The surface this nanobody covers on its target, an AAA domain-containing protein from Amycolatopsis, is formed mainly by two helical stretches and a short strand. It mixes alanines, larger aliphatic side chains and a tryptophan with acidic residues and arginines. All structures and binding effects described here are predicted by a model, and none is an experimental result.

Target sequence: MRIVVIAGPPCAGKTTFADLVAGPDDIVLDFDVIARELGSPVLWSHPEPWRSRAEADMQAAVRWAVLEPSGATAWVIRTAPRPRQRAELAARWDAAVYLLNPGERECRRRARADGRPAGTSTSIGEWFSRYAPWIHDQDPGRLRPEWASPSPPVDRGIVCVDPRYV

Starting nanobody: QVQLQESGGGLVQAGGSLRLSCAASGTTFRIFIMGWYRQAPGKEREFVATIIGDRNILYADSVKGRFTISRDNAKNTVYLQMNSLKPEDTAVYYCAVYLSTLGGQDYWGQGTQVTVSS

Backbone model:
Amino acid sequence: MRIVVIAGPPCAGKTTFADLVAGPDDIVLDFDVIARELGSPVLWSHPEPWRSRAEADMQAAVRWAVLEPSGATAWVIRTAPRPRQRAELAARWDAAVYLLNPGERECRRRARADGRPAGTSTSIGEWFSRYAPWIHDQDPGRLRPEWASPSPPVDRGIVCVDPRYV
Amino acid sequence: QVQLQESGGGLVQAGGSLRLSCAASGTTFRIFIMGWYRQAPGKEREFVATIIGDRNILYADSVKGRFTISRDNAKNTVYLQMNSLKPEDTAVYYCAVYLSTLGGQDYWGQGTQVTVSS
């Protein structure tokens, strides 16, 4: 199977997007869902032992998927705010990385509208405090035009250019 | 160290049903990836179905709509419900698991014979 990564903050719609783009023979591997299935008491920033167990399960499933002789896709959902994290995932799995970033204000608005726990707002803030664009981040609009990143009219959007990646 | 025991094979007439079970022993942890493969005489082993965690289920096209994979996490057991069986489903059915905690190695059962008569 081919590996594709979907990255972004809490409440970016990563799981919804994955379910929309996944074909009938595709699999969706969501790190936070895996941790919850193992019994993690929180939605984000999972404590031990659940974090290490979920990581092991994720890596096992991706290794299995790479060996599976199929034209289908394994969609891997990670938060991965740092360019180095996304680059490492891309290199490790020979994977394209799609970055869902509707902006911090929008993620916080969605979190309130969905009645998410107060810890969700903290996790959103932490993600954006660590976030920087990566030159190979793919826009989700390439797969579904209605999911294109927000226009950056007066907002900075995703325009931070790292000179090292020219 | 991890041992797999298949059961539920046998002889059945075309259109009939069988339920295969595979119990994993030698570990107390949930096995994340469990599946079924089959091999007919003179053919290569082929994928039948896989279950990954609680949410991801894959079937071979030849069994879609007829076979159902499920799991019991408390027992580390995977099941294959086989309905509307055809003579071409005749094979040895193998349970397989993939364990990251044991060096990422596949483990296979001894197999159970399924024979579908016309």
């Amino acid at each position: 199977m081919r590996i594709v990564v979907i990255a972004g903050p809490p409440c970016a719609g990563k799981t919804t997007f994955a379910d929309l783009v996944a074909g009938p023979d595709d699999i969706v591997l969501d790190f936070d869902v895996i941790a919850r299935e193992l019994g993690s008491p929180v939605l984000w920033s999972h404590p031990e032992p659940w974090r290490s167990r979920a990581e092991a399960d994720m890596q096992a499933a991706v290794r299995w998927a790479v060996l599976e002789p199929s034209g289908a896709t394994a969609w891997v959902i990670r938060t991965a705010p740092r360019p180095r994290q996304r680059a490492e995932l891309a290199a490790r799995w020979d994977a394209a990385v799609y970055l869902l970033n509707p902006g911090e204000r929008e993620c916080r608005r969605r979190a309130r509208a969905d009645g998410r726990p107060a810890g969700t707002s903290t996790s959103i803030g932490e993600w954006f405090s660590r976030y920087a664009p990566w030159i190979h981040d793919q826009d989700p609009g390439r797969l579904r035009p209605e999911w294109a990143s927000p226009s950056p009219p007066v907002d900075r959007g995703i325009v931070c250019v790292d000179p090292r990646y020219v | 160290q991890v041992q797999l025991q298949e059961s539920g094979g046998g002889l059945v007439q075309a259109g009939g049903s069988l339920r295969l079970s595979c119990a994993a022993s030698g570990t107390t942890f949930r096995i994340f990836i469990m599946g079924w493969y089959r091999q007919a005489p003179g053919k290569e082993r082929e994928f039948v179905a896989t279950i990954i965690g609680d949410r991801n289920i894959l079937y071979a096209d030849s069994v879609k709509g007829r076979f159902t994979i499920s799991r019991d996490n408390a027992k580390n057991t995977v099941y294959l419900q086989m309905n509307s069986l055809k003579p071409e489903d005749t094979a040895v059915y193998y349970c397989a698991v993939y364990l990251s905690t044991l060096g990422g190695q596949d483990y296979w059962g001894q197999g159970t014979q399924v024979t579908v008569s016309s």

Residues are numbered sequentially along each chain, not by an antibody scheme. Each round makes one replacement in the working design, the best binder so far, and is judged against it.

What happens when T101S takes a methyl group off the binder's CDR3?

Prediction: The modelled interaction stays about as strong. Neither threonine nor serine makes a lasting contact with the target, so the methyl group appears to have little to contribute. The starting sequence remains the working design.

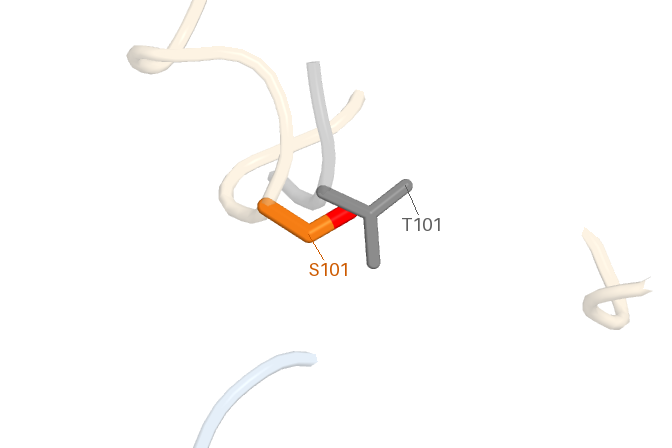
T101S is shown with the old side chain in gray and the new in orange, with no target residue (blue in other close-ups) near enough to draw. Dashes in these pictures mark polar contacts in a single prediction; the text goes by what most predictions agree on, which may be fewer bonds.

How does the binder respond to I52A in CDR2?

Prediction: The modelled interaction gets much weaker. Isoleucine rests against target W64, whereas alanine has no stable partner. Contacts shift elsewhere too: although a few new ones form, binder R30 loses its salt bridge to target D57, and binder F32 leaves target A61. The branched side chain probably helps seat the neighboring loops, and I52 stays.

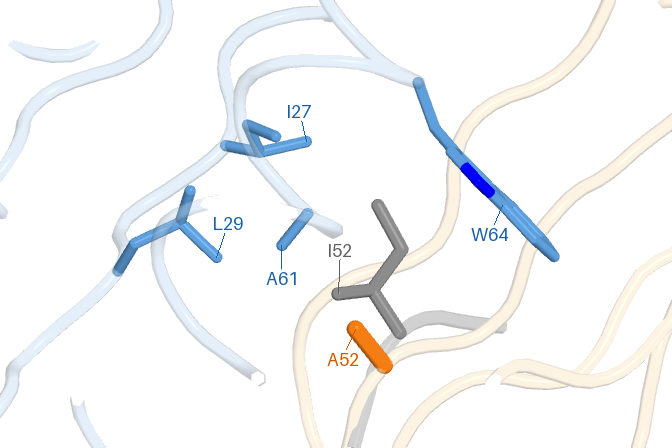
I52A is shown with target I27, L29, A61 and W64.

What does L58F, which puts an aromatic ring in CDR2, do?

Prediction: This replacement is predicted to diminish binding. Leucine lies against target D25, I27 and W64. Phenylalanine keeps W64 but trades the other two for M1 and E68, which suggests that the flat, rigid ring fits less well beside the target's strand. Leucine is retained.

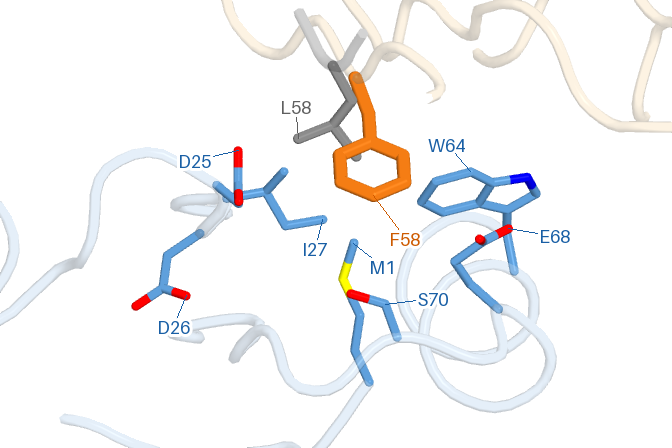
L58F appears among target M1, D25, I27, W64 and E68.

Suppose F32K exchanges a CDR1 ring for a positive charge: what follows?

Prediction: Binding is expected to be sharply reduced. Phenylalanine sits against target I34, D57 and A61, spanning both helical stretches. The lysine variant cannot be placed reliably on the target, so its contacts are unknown. Losing the ring and pushing a charge into a partly nonpolar site are plausible costs, and the replacement is dropped.

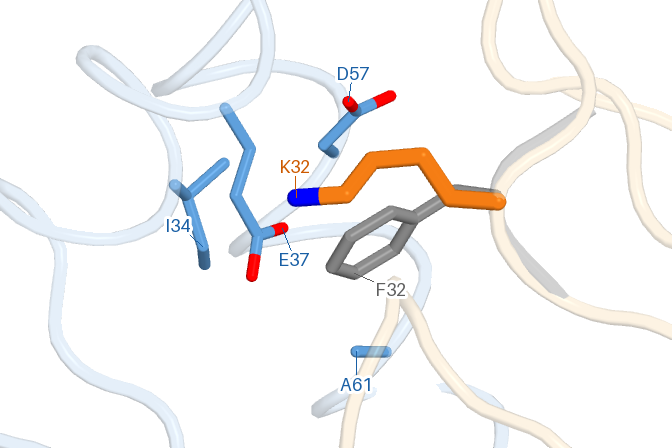
F32K is laid onto the earlier design's pose beside target I34, E37, D57 and A61.

What comes of S100V, which makes a small CDR3 side chain nonpolar?

Prediction: Computed binding is essentially unchanged. Serine touches target A56 and A60 and hydrogen-bonds to the A56 backbone. Valine gives up that bond and meets A60 and R63, while binder R55 gains a salt bridge to target E37. Gains and losses may cancel, and the working design keeps serine.

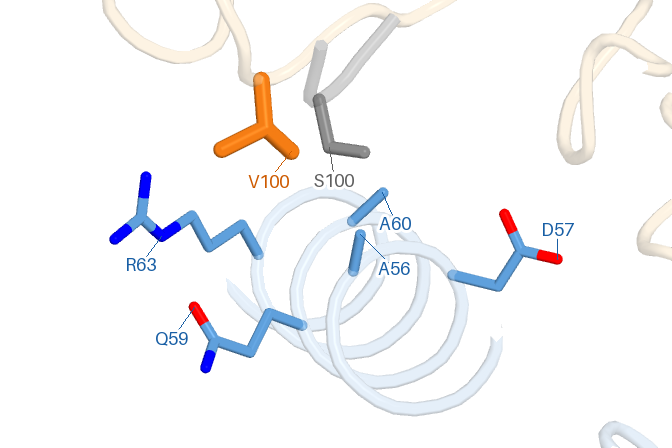
S100V is drawn with target A56, D57, Q59, A60 and R63.

How does G104T, adding a side chain to CDR3, fare?

Prediction: It is predicted to be harmless, with no real benefit. Glycine only grazes target R63, and threonine settles against it. The fuller contact seems to be worth little, perhaps because an arginine side chain is so mobile. G104 remains.

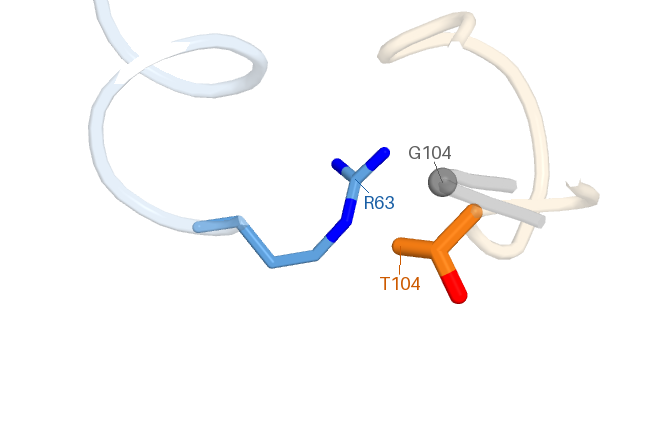
G104T is shown next to target R63.

What if S100P places a proline in that loop?

Prediction: The modelled interaction holds about level. Proline keeps serine's contacts with target A56 and A60 but cannot donate the hydrogen bond to the A56 backbone. Valine and proline both do without that bond, so it looks dispensable in this design. Serine stays.

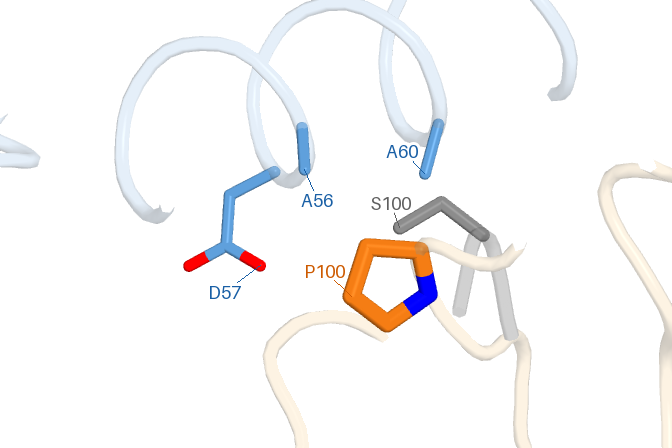
S100P appears with target A56, D57 and A60.

In CDR2, what is the effect of N56W?

Prediction: The modelled interaction gets weaker. Asparagine leans on target I27 and hydrogen-bonds to the backbone of V28 in the strand. Tryptophan preserves both contacts and adds packing against V28, but binder R30 loses its salt bridge to target E37, and binder D54 and L58 lose contact with target E37 and D25, respectively. The large ring may be accommodated at its neighbors' expense, and it is not kept.

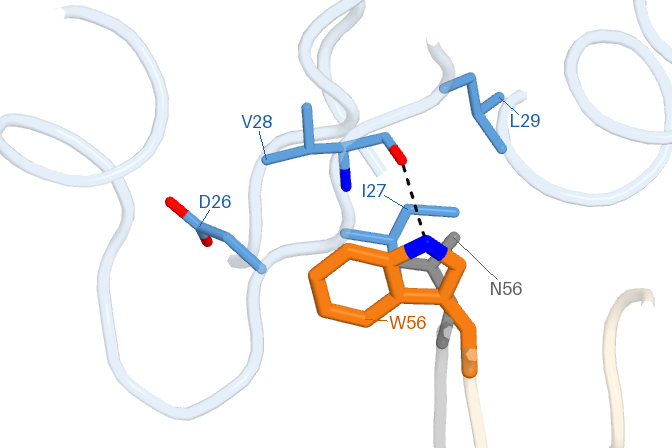
N56W is shown along target D26, I27, V28 and L29.

Back in CDR3, what does the hydrophobic replacement G104I bring?

Prediction: There is no appreciable change in computed binding. Like threonine, isoleucine rests on target R63, which glycine hardly reaches. A polar and a nonpolar side chain give the same answer, so this position appears tolerant. The working design is unaltered.

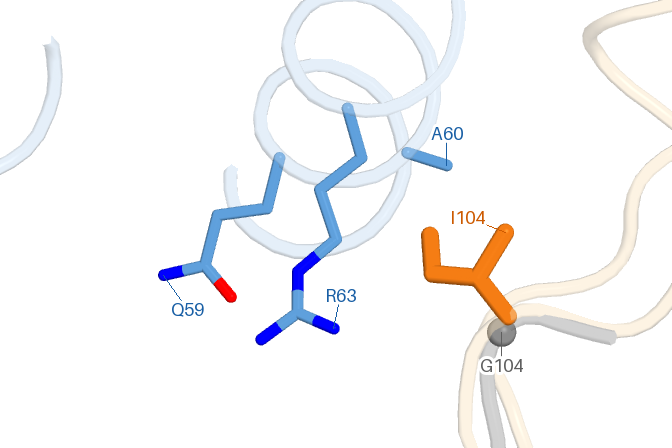
G104I is drawn beside target Q59, A60 and R63.

And how does N56Y play out in CDR2?

Prediction: It is predicted to be very harmful. Tyrosine keeps the hydrogen bond to the target's V28 backbone but lies against V28 instead of I27. As with tryptophan, binder D54 comes away from target E37, and binder L58 from target D25. The repeated pattern suggests that bulky aromatics here displace CDR2, and asparagine stays.

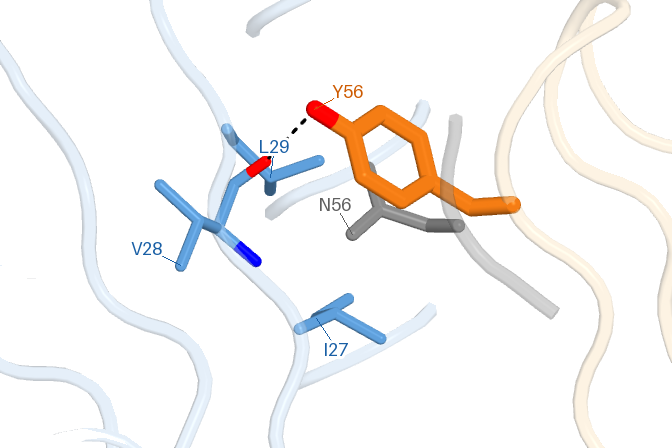
N56Y appears alongside target I27, V28 and L29.

What happens when G53R gives a CDR2 glycine a long, basic side chain?

Prediction: Modelled binding is greatly reduced. Glycine just brushes target E37, so an arginine might seem well placed for a salt bridge, yet the variant has no dependable binding pose. There may be too little room, or the loop may need a backbone shape that favors glycine. G53 is retained.

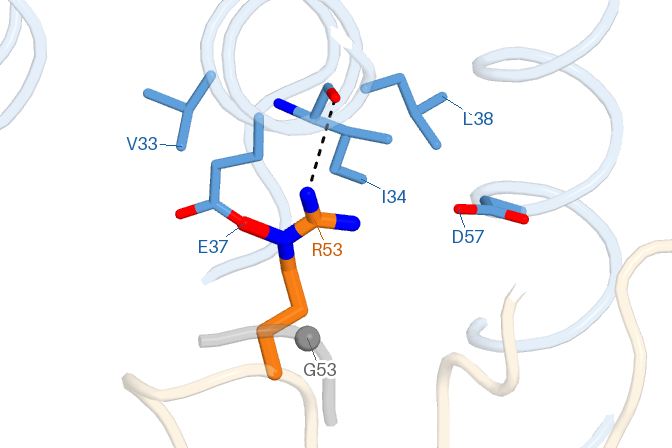
Binder replacement G53R is shown with target V33, I34, E37, L38 and D57.

What does removing a CDR3 side chain through L102G do?

Prediction: The replacement is predicted to boost binding. Neither leucine nor glycine holds a steady contact with the target, so direct contacts do not explain the gain. Glycine might let the loop settle into a more suitable shape. L102G is carried into the working design.

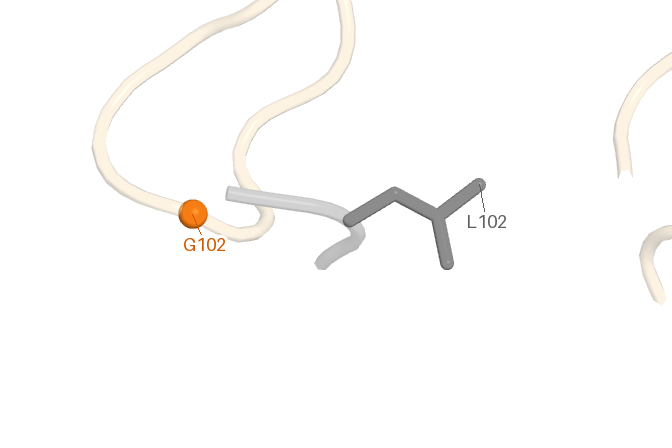
L102G is shown with the old binder laid onto the new pose and no target residue near enough to draw.

How does F32Y, adding a hydroxyl to a CDR1 ring, turn out?

Prediction: The modelled interaction gets stronger. Tyrosine keeps the contacts with target I34 and D57, gives up A61, reaches E37 and L38, and hydrogen-bonds to E37. Nearby, binder R30 exchanges its contact with target L38 and its salt bridge to D57 for backbone-mediated hydrogen bonds with target E37 and R53. Binder I52 also leaves target W64.

Tyrosine probably suits this site because it offers a ring to the nonpolar residues and a hydrogen-bond donor to the glutamate, whereas lysine has a donor but no ring. F32Y joins L102G in the working design.

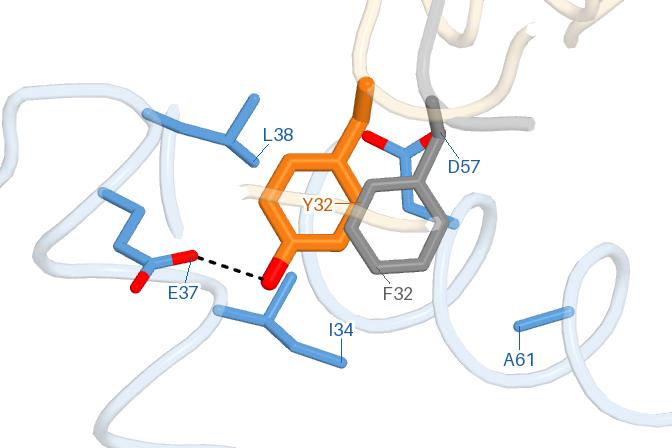
F32Y is drawn among target I34, E37, L38, D57 and A61.

What follows from T50L at the start of CDR2?

Prediction: Expected binding is about the same. Threonine and leucine both lie against target W64, and neither the extra nonpolar bulk nor a new salt bridge from binder R55 to target D162 yields an evident advantage. T50 stays.

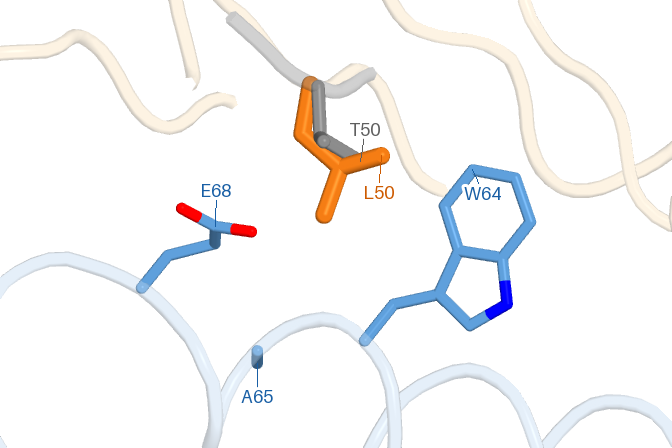
T50L appears with target W64, A65 and E68.

Suppose G35A adds a methyl group at the end of CDR1: what then?

Prediction: The modelled interaction becomes far weaker. Glycine lightly touches target W64, while alanine has no persistent contact. Binder Y37 gains a hydrogen bond to W64, but binder Y32 loses its hydrogen bond to target E37, and binder R30 loses both backbone-mediated bonds while gaining a salt bridge to E37. Even one methyl group near the tryptophan may shift how the binder sits. Glycine is kept.

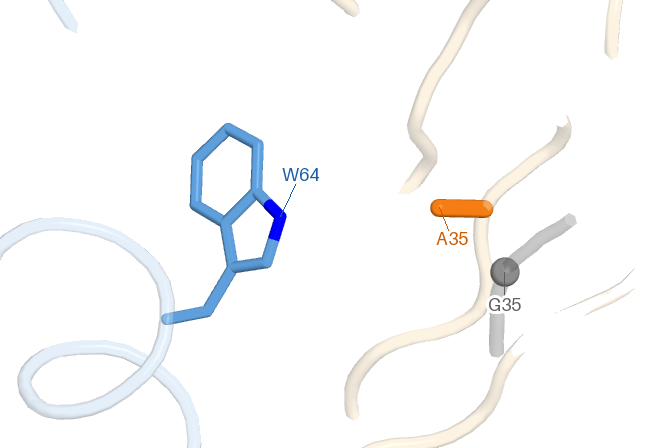
G35A is shown beside target W64.

How does the design respond to Y98K in CDR3?

Prediction: This replacement is predicted to diminish binding severely. In the working design, tyrosine stretches across target A56, D57, A60 and W64. Lysine retains only W64, and binder I33 loses its contacts with target D57 and W64, although other binder residues pick up the tryptophan. A thin, charged chain is probably a poor substitute for a broad ring over this alanine-rich helix face. Y98 remains.

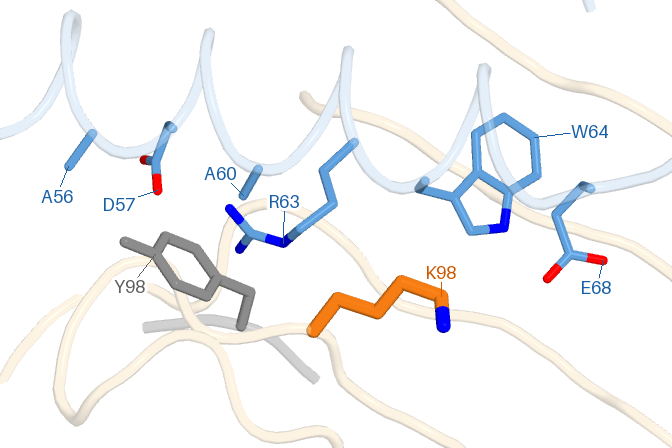
Y98K is drawn with target A56, D57, A60, R63, W64 and E68.

What does F29H, a change of ring in CDR1, do?

Prediction: It is expected to be harmless. Phenylalanine rests against target R53, and the smaller, more polar histidine only skims it. Binder D54 also loses a backbone hydrogen bond to target E37. Neither contact seems decisive, and with nothing gained, F29 stays.

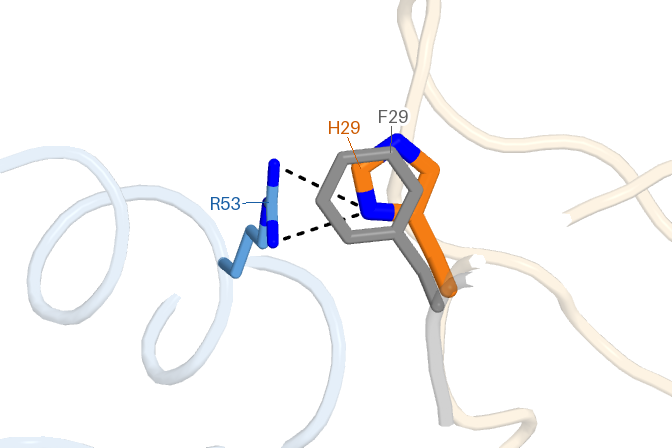
F29H appears next to target R53.

What does T101S do now that its CDR3 neighbor is a glycine?

Prediction: Modelled binding is again practically unchanged. Threonine now lies against target R53, and serine scarcely reaches it. As with F29H, loosening the packing on this arginine appears to cost little. Threonine is retained.

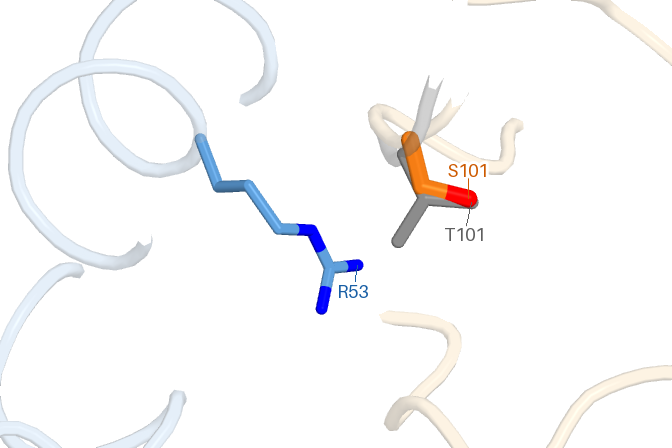
T101S is shown beside target R53.

The best design overall is F32Y/L102G, whose predicted binding is much improved over the starting nanobody and whose interface is modelled with confidence.

Final sequence: QVQLQESGGGLVQAGGSLRLSCAASGTTFRIYIMGWYRQAPGKEREFVATIIGDRNILYADSVKGRFTISRDNAKNTVYLQMNSLKPEDTAVYYCAVYLSTGGGQDYWGQGTQVTVSS

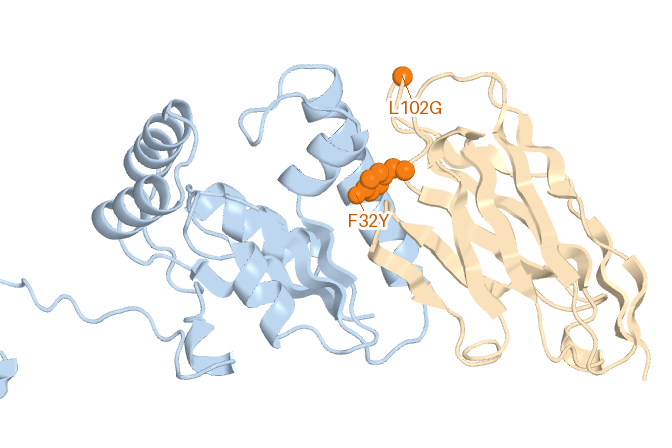
The whole final complex is shown with the target in pale blue, the binder in pale orange and the replacements F32Y/L102G as orange spheres.

What, then, does this target want from a binder? The predictions favor two aromatic side chains laid against its helices. At binder position 32, tyrosine does best of the residues tried, covering target I34 and L38 while hydrogen-bonding to E37. Binder Y98, alongside I33, covers the helix face around target A60 and W64. In CDR2, the predictions favor aliphatic side chains at 52 and 58 and a compact asparagine at 56, which bonds to the backbone of the target's strand.

They also favor glycine at binder positions 35 and 53, where space may be tight, and at 102, where the benefit seems indirect. Binder positions 29, 50, 100, 101 and 104 accept the replacements tried without a predicted gain, so an added contact is not enough to justify a change. The changes the predictions argue against are lysine in place of the rings at 32 and 98, aromatic bulk at 56 or 58, shortening I52 to alanine, and adding a side chain at 35 or 53.